# Side-chain swaps in a minibinder against dTDP-4-dehydrorhamnose 3,5-epimerase

The target, a bacterial dTDP-4-dehydrorhamnose 3,5-epimerase: MSQLTRLSLPGLLLWQPQVHTDPRGYFFEVNRNSELQQVLGATEFVQESQSGSFQHVLRGMHYQLDRPQAKLVRVVAGRIFDVAVDLRRQSPSFGQWFGMELCSEKKQQLFIPAGFAHGFLTLSSYAEVIYKTDQYYDPASERAIRWDDPQLAIQWPLNRAPILSAKDANATSFANAEVFLTMGSE

The starting minibinder, 89 residues long: MRLEFKESVTFKREGKEVKVYILGSKVIVEGDGVRASFNKKNVKPDIIKIKFKNGEEKDLVIKYTKNVQVLVNALKFIYPEAEISFEPA

The site centres on a target strand running from Gly95 to Glu101. Binder residues 33 to 39, mostly in strand 5, pair with it through backbone hydrogen bonds, as in a β-sheet. Binder strands 3 and 4 meet the target loop carrying Leu152 and Gln155, while binder helix 1 lies against target Leu7 and Ser8.

Every structure and outcome here is computed, with nothing measured in a laboratory. Each step makes one or more swaps in the baseline, the best binder so far.

1. Gly33Tyr changes a loop residue whose backbone hydrogen-bonds to that of target Glu101. Predicted affinity is lower, and the baseline stays. The variant has no reliable placement on the target. Glycine allows backbone shapes and close approaches that a bulky residue does not, and this loop may need them.

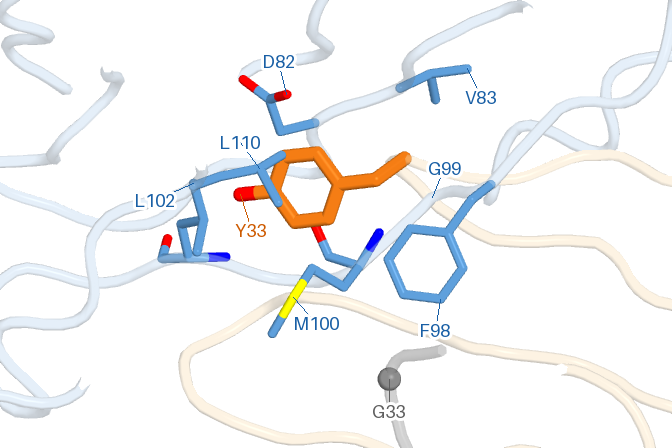
Gly33Tyr is overlaid on the baseline pose, with the old residue gray, the new one orange, and target residues including Phe98, Gly99 and Met100 blue. Here and below, any dashes link polar atoms that lie close in one sampled model; the text follows the consensus of the predictions, so the two can differ.

2. Glu30Ile replaces an acidic residue in strand 4 that only grazes target Gln155. The result is about level with the baseline, and the swap is not kept. The modelled complex is too uncertain to show what isoleucine touches, but the glutamate probably contributes little.

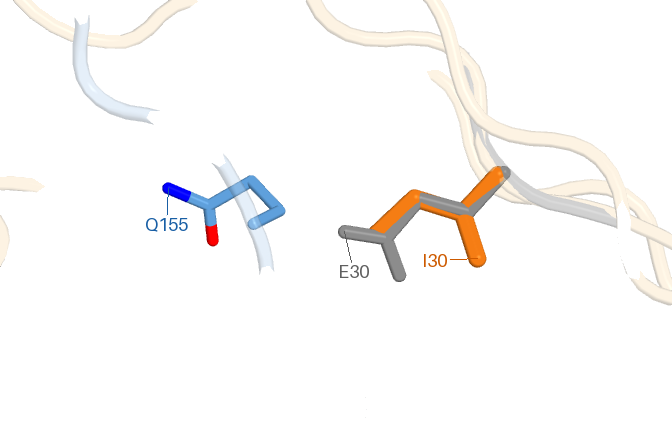
Glu30Ile is shown with target Gln155.

3. Tyr21His alters a strand 3 residue that hydrogen-bonds to target Gln155. By the score the variant is inferior, so tyrosine stays. No dependable pose emerges. Histidine can also form hydrogen bonds, but it is shorter and may fill the space less well.

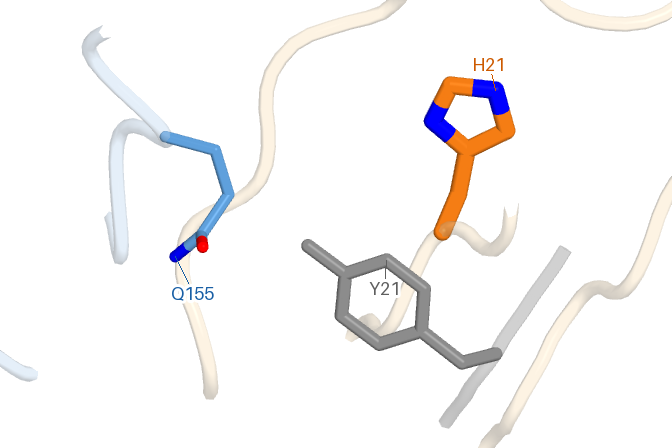
Tyr21His is overlaid on the baseline pose beside target Gln155.

4. Phe77Glu puts a charge in helix 1, where the ring rests on target Leu7, Leu14 and Met100. Predicted affinity is essentially unchanged, and the baseline stands. The glutamate lies against target Phe98 instead. Giving up the ring costs so little that its hydrophobic contacts may bring little net benefit.

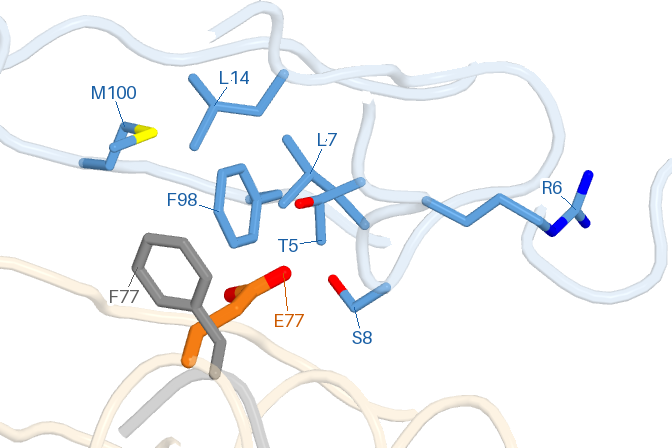
Phe77Glu is shown among target Leu7, Leu14, Phe98 and Met100.

5. Lys26Glu/Arg35Glu reverses two charges. In strand 4, Lys26 hydrogen-bonds to the backbone of target Gly95 and touches target Leu152. In strand 5, Arg35 lies across target Phe81, Trp97, Gln155 and Pro157, and bonds to the target backbone at Gly99 and Gln155. The pair has lower predicted affinity and is dropped. Its placement is uncertain. A glutamate side chain is shorter and cannot donate hydrogen bonds to backbone carbonyls, a plausible cost at either position.

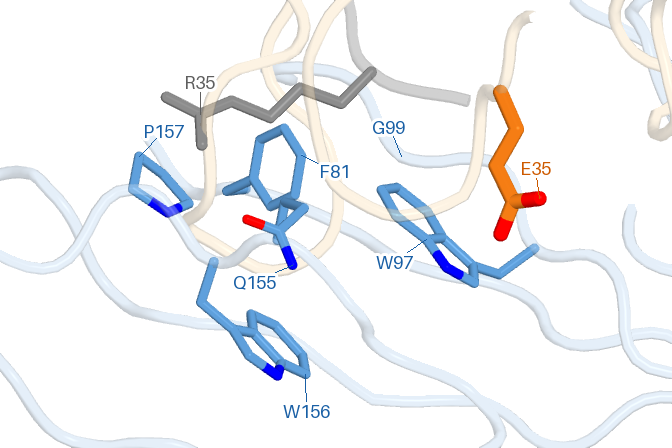
Arg35Glu is overlaid on the baseline pose near target Phe81, Trp97, Gln155 and Pro157.

6. Ala36Trp enlarges a strand 5 residue that lightly brushes target Ser8, Trp97 and Phe98. This variant is inferior by the score and is set aside. Its contacts cannot be read reliably, but the large indole may crowd the paired strands.

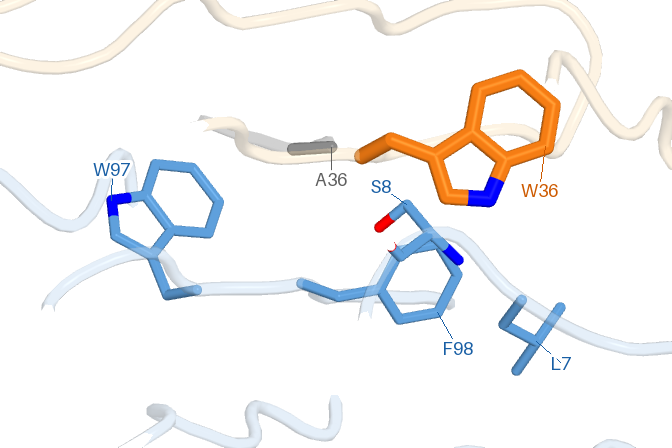
Ala36Trp is overlaid on the baseline pose with target Leu7, Ser8, Trp97 and Phe98.

7. Val70Gln changes a helix 1 residue that sits against target Ser8. Predicted affinity is much higher, and the variant becomes the baseline. Glutamine keeps that contact and adds a hydrogen bond to target Gln96. Valine, β-branched and nonpolar, may be poorly suited to a helix facing polar groups, so the gain could owe more to its removal than to the new bond.

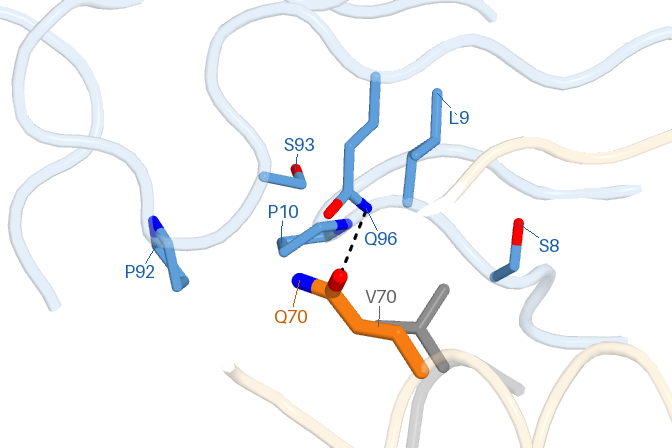
Val70Gln is shown with target Ser8, Pro10, Ser93 and Gln96.

8. Phe77Ala trims the helix 1 ring, which in this baseline touches target Thr5, Leu7, Leu14 and Met100. The design is far superior by the score, and the swap is carried forward. Alanine only skims target Leu7 and Phe98, but binder Asn73 now rests on target Leu7 and hydrogen-bonds to its backbone. Binder Tyr21 loses its bond to target Gln155. A small residue probably lets the helix settle in a way that the larger phenylalanine and glutamate do not, although glutamate was tried on an earlier baseline.

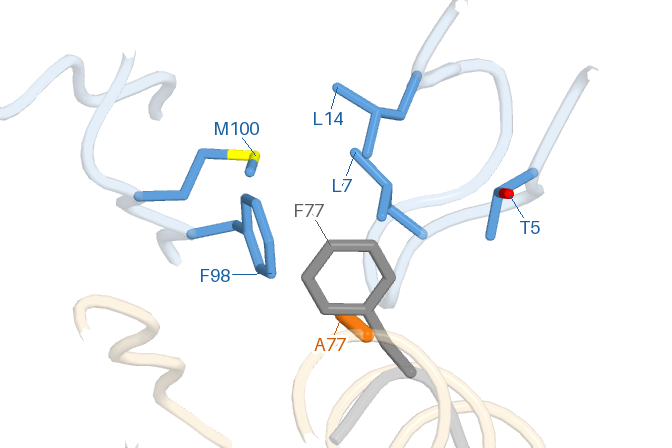
Phe77Ala is shown with target Thr5, Leu7, Leu14, Phe98 and Met100.

9. Phe38Asp/Gln70Tyr changes a strand 5 residue and a helix 1 residue that both touch target Ser8, with Gln70 also bonding to target Gln96. Predicted affinity is far lower, and neither swap is kept. Asp38 hydrogen-bonds to target Gln96, and Tyr70 spreads over target Ser8, Pro10, Pro92 and Ser93. However, hydrogen bonds are lost from the binder's Ser37 backbone to target Gln96, and from binder Asn39 to the backbone of target Phe94. The new contacts may disturb the strand's fit, though neither swap can be singled out.

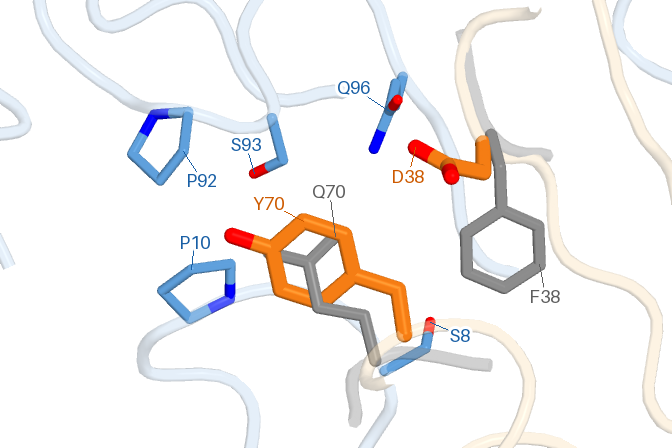
Phe38Asp/Gln70Tyr is shown with target Ser8, Pro10, Pro92, Ser93 and Gln96.

10. Ser37Trp replaces a strand 5 residue that nestles against target Trp97 and hydrogen-bonds with both it and target Gln96. By the score the result is far inferior, so serine stays. No trustworthy pose is found. Tryptophan lacks the hydroxyl and is probably too large for this closely bonded spot.

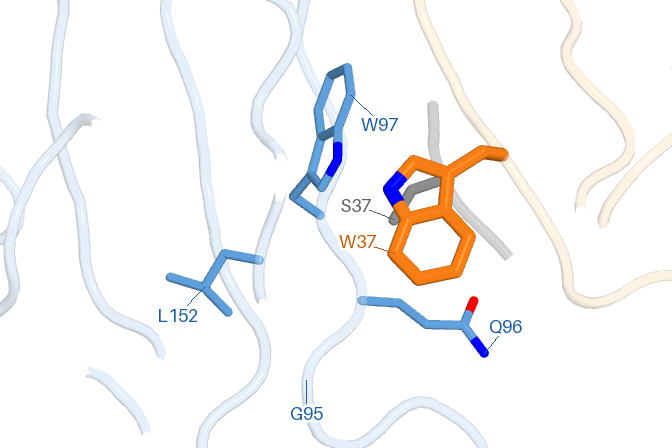
Ser37Trp is shown with target Gly95, Gln96, Trp97 and Leu152.

11. Tyr21Arg/Gly33Lys adds two positive charges. Binder Tyr21 now only grazes target Gln155, while binder Gly33 keeps its backbone bond to target Glu101. The pair gives much lower predicted affinity and is discarded. The binding geometry is unresolved. Each position suffered from a different single swap in steps 1 and 3, so either or both could be responsible.

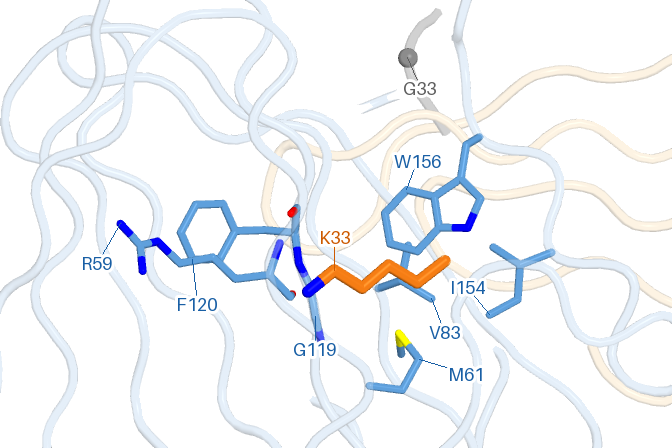
Gly33Lys is overlaid on the baseline pose, with target residues including Arg59, Met61, Phe120 and Trp156.

12. Lys26Ile/Phe38Gly removes the lysine that reaches target Gly95 and Leu152, along with the ring beside target Ser8. The variant is far inferior by the score, and the baseline holds. It cannot be placed with confidence. Isoleucine cannot supply the lysine's hydrogen bond, and glycine may loosen strand 5, but the two effects are not separated.

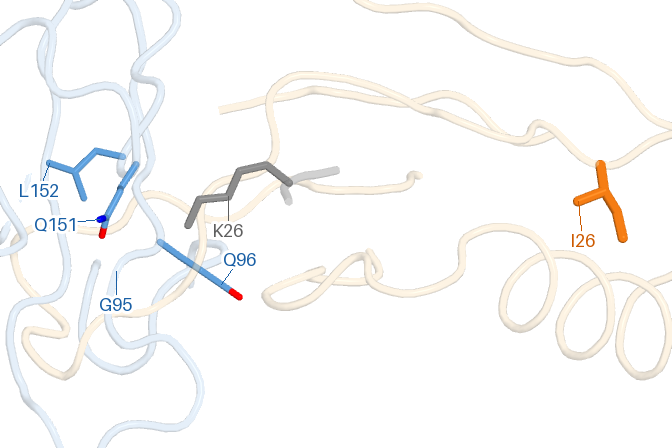
Lys26Ile is overlaid on the baseline pose near target Gly95, Gln96, Gln151 and Leu152.

13. Phe38Asn changes only the ring beside target Ser8. Predicted affinity is much lower, and phenylalanine stays. No clear pose results, but this step isolates position 38 and suggests that its loss contributed in steps 9 and 12. The ring's modest target contact hardly explains so large an effect, so it may also support the binder's own fold.

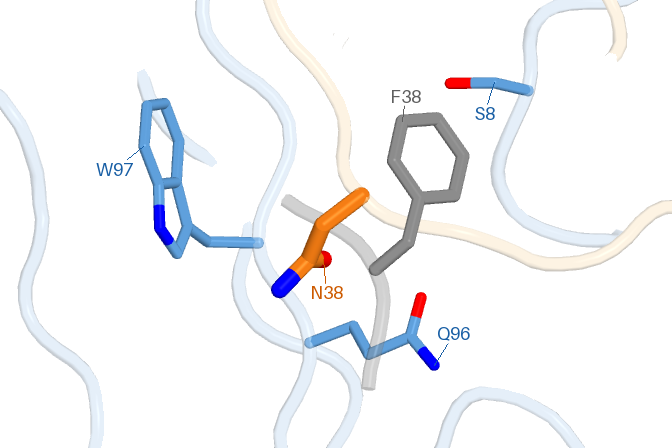
Phe38Asn is shown with target Ser8, Gln96 and Trp97.

14. Lys58Leu/Thr65Val makes a strand 7 residue and a loop residue more hydrophobic, and neither has a consistent target contact beforehand. The pair is superior by the score and joins the baseline. The new residues also lack steady contact with the target, so the interface does not explain the gain. One or both may improve packing within the binder.

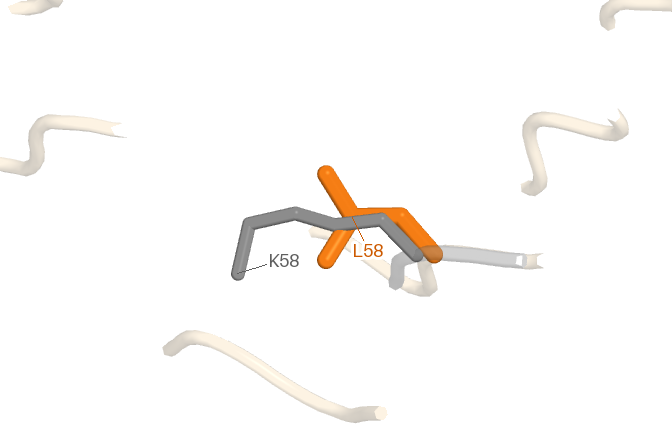
Lys58Leu is shown with no target residue near enough to draw.

15. Gln70Gly removes the helix 1 side chain that touches target Ser8 and bonds to target Gln96. Predicted affinity hardly moves, and glutamine is retained. Glycine makes only faint contact with target Ser8, while binder Phe38 gains contact with target Gln96. The glutamine's hydrogen bond thus seems dispensable, which fits the idea that step 7 profited from losing valine.

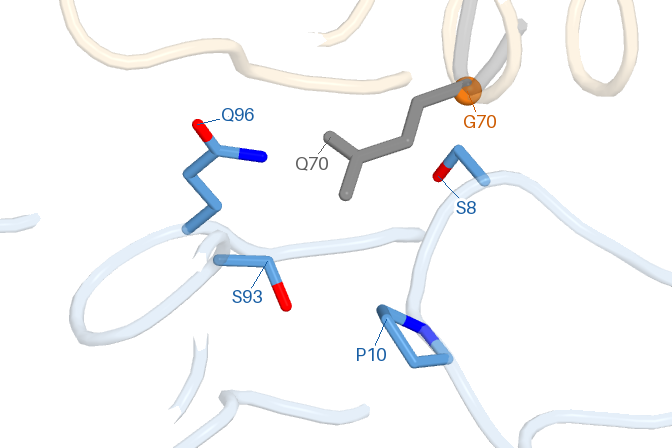
Gln70Gly is shown with target Ser8, Pro10, Ser93 and Gln96.

16. Leu58Val shortens a strand 7 residue with no lasting target contact. The two designs are comparable by the score, and leucine remains. Valine makes no regular contact either, and the two hydrophobic residues appear to serve equally well.

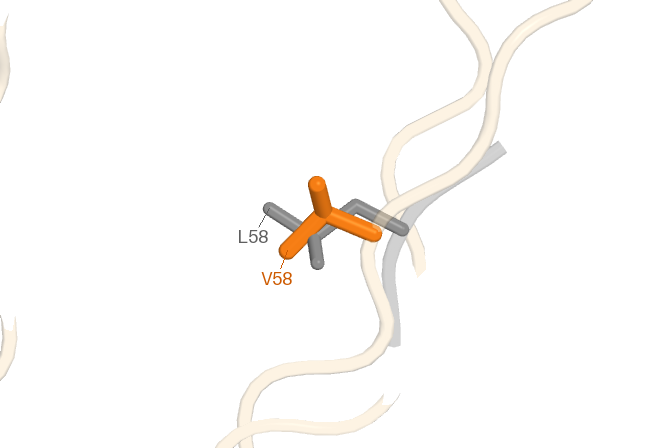
Leu58Val is shown with no target residue within drawing range.

17. Asn39Ser/Gln70Arg alters two hydrogen-bond partners of target Gln96. Asn39, in strand 5, also bonds to the backbone of target Phe94, and Gln70 touches target Ser8. Predicted affinity is about the same, so the baseline is kept. Ser39 bonds to target Gln96, and Arg70 lies on target Ser8 and Pro10. Binder Lys26 and Ser37 form new bonds to target Gln96, while the Ser37 backbone bond to it is lost and binder Ile28 leaves target Gln155. This polar network seems able to rearrange at little net cost.

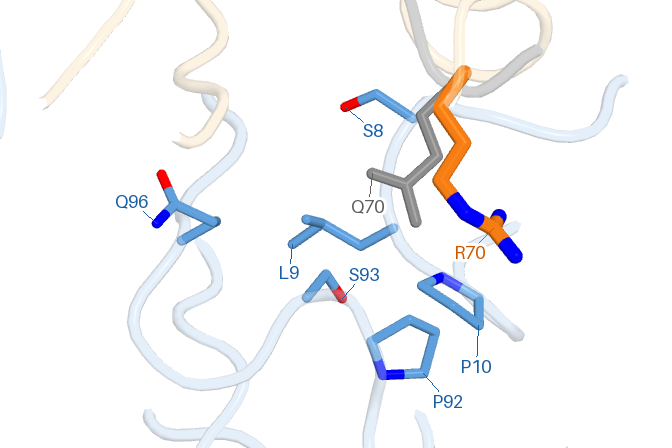
Gln70Arg is shown with target Ser8, Pro10, Ser93 and Gln96.

The best design overall is the baseline set in step 14. It carries Lys58Leu/Thr65Val/Val70Gln/Phe77Ala, has a confidently modelled interface, and has far higher predicted affinity than the start.

Its sequence: MRLEFKESVTFKREGKEVKVYILGSKVIVEGDGVRASFNKKNVKPDIIKIKFKNGEELDLVIKYVKNVQQLVNALKAIYPEAEISFEPA

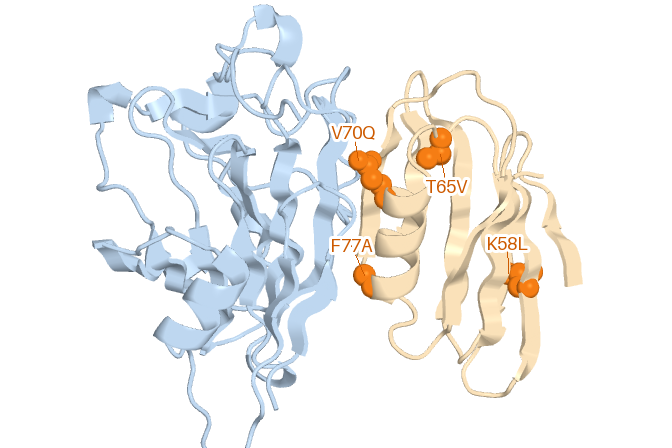
The whole final complex is shown with the target pale blue, the binder pale orange, and side chains that differ from the start as orange spheres.

The predictions favor a binder that pairs a strand with target Gly95 to Glu101, using glycine at binder position 33, small residues at 36 and 37, and phenylalanine at 38. The long, basic binder residues Lys26 and Arg35 reach the target backbone, though they were changed only in double swaps. Binder Leu23, Ile28 and Val34 add packing but were never varied.

On helix 1, the predictions favor alanine at 77, with Asn73 meeting target Leu7. Position 70 does better with glutamine than with valine, yet tolerates glycine, and also arginine when Asn39 becomes serine. Hydrophobic residues at 58 and 65 are favored as a pair, away from the interface. The changes to avoid are bulky residues at 33, 36 or 37, loss of the ring at 38, joint charge reversal at 26 and 35, and histidine at 21.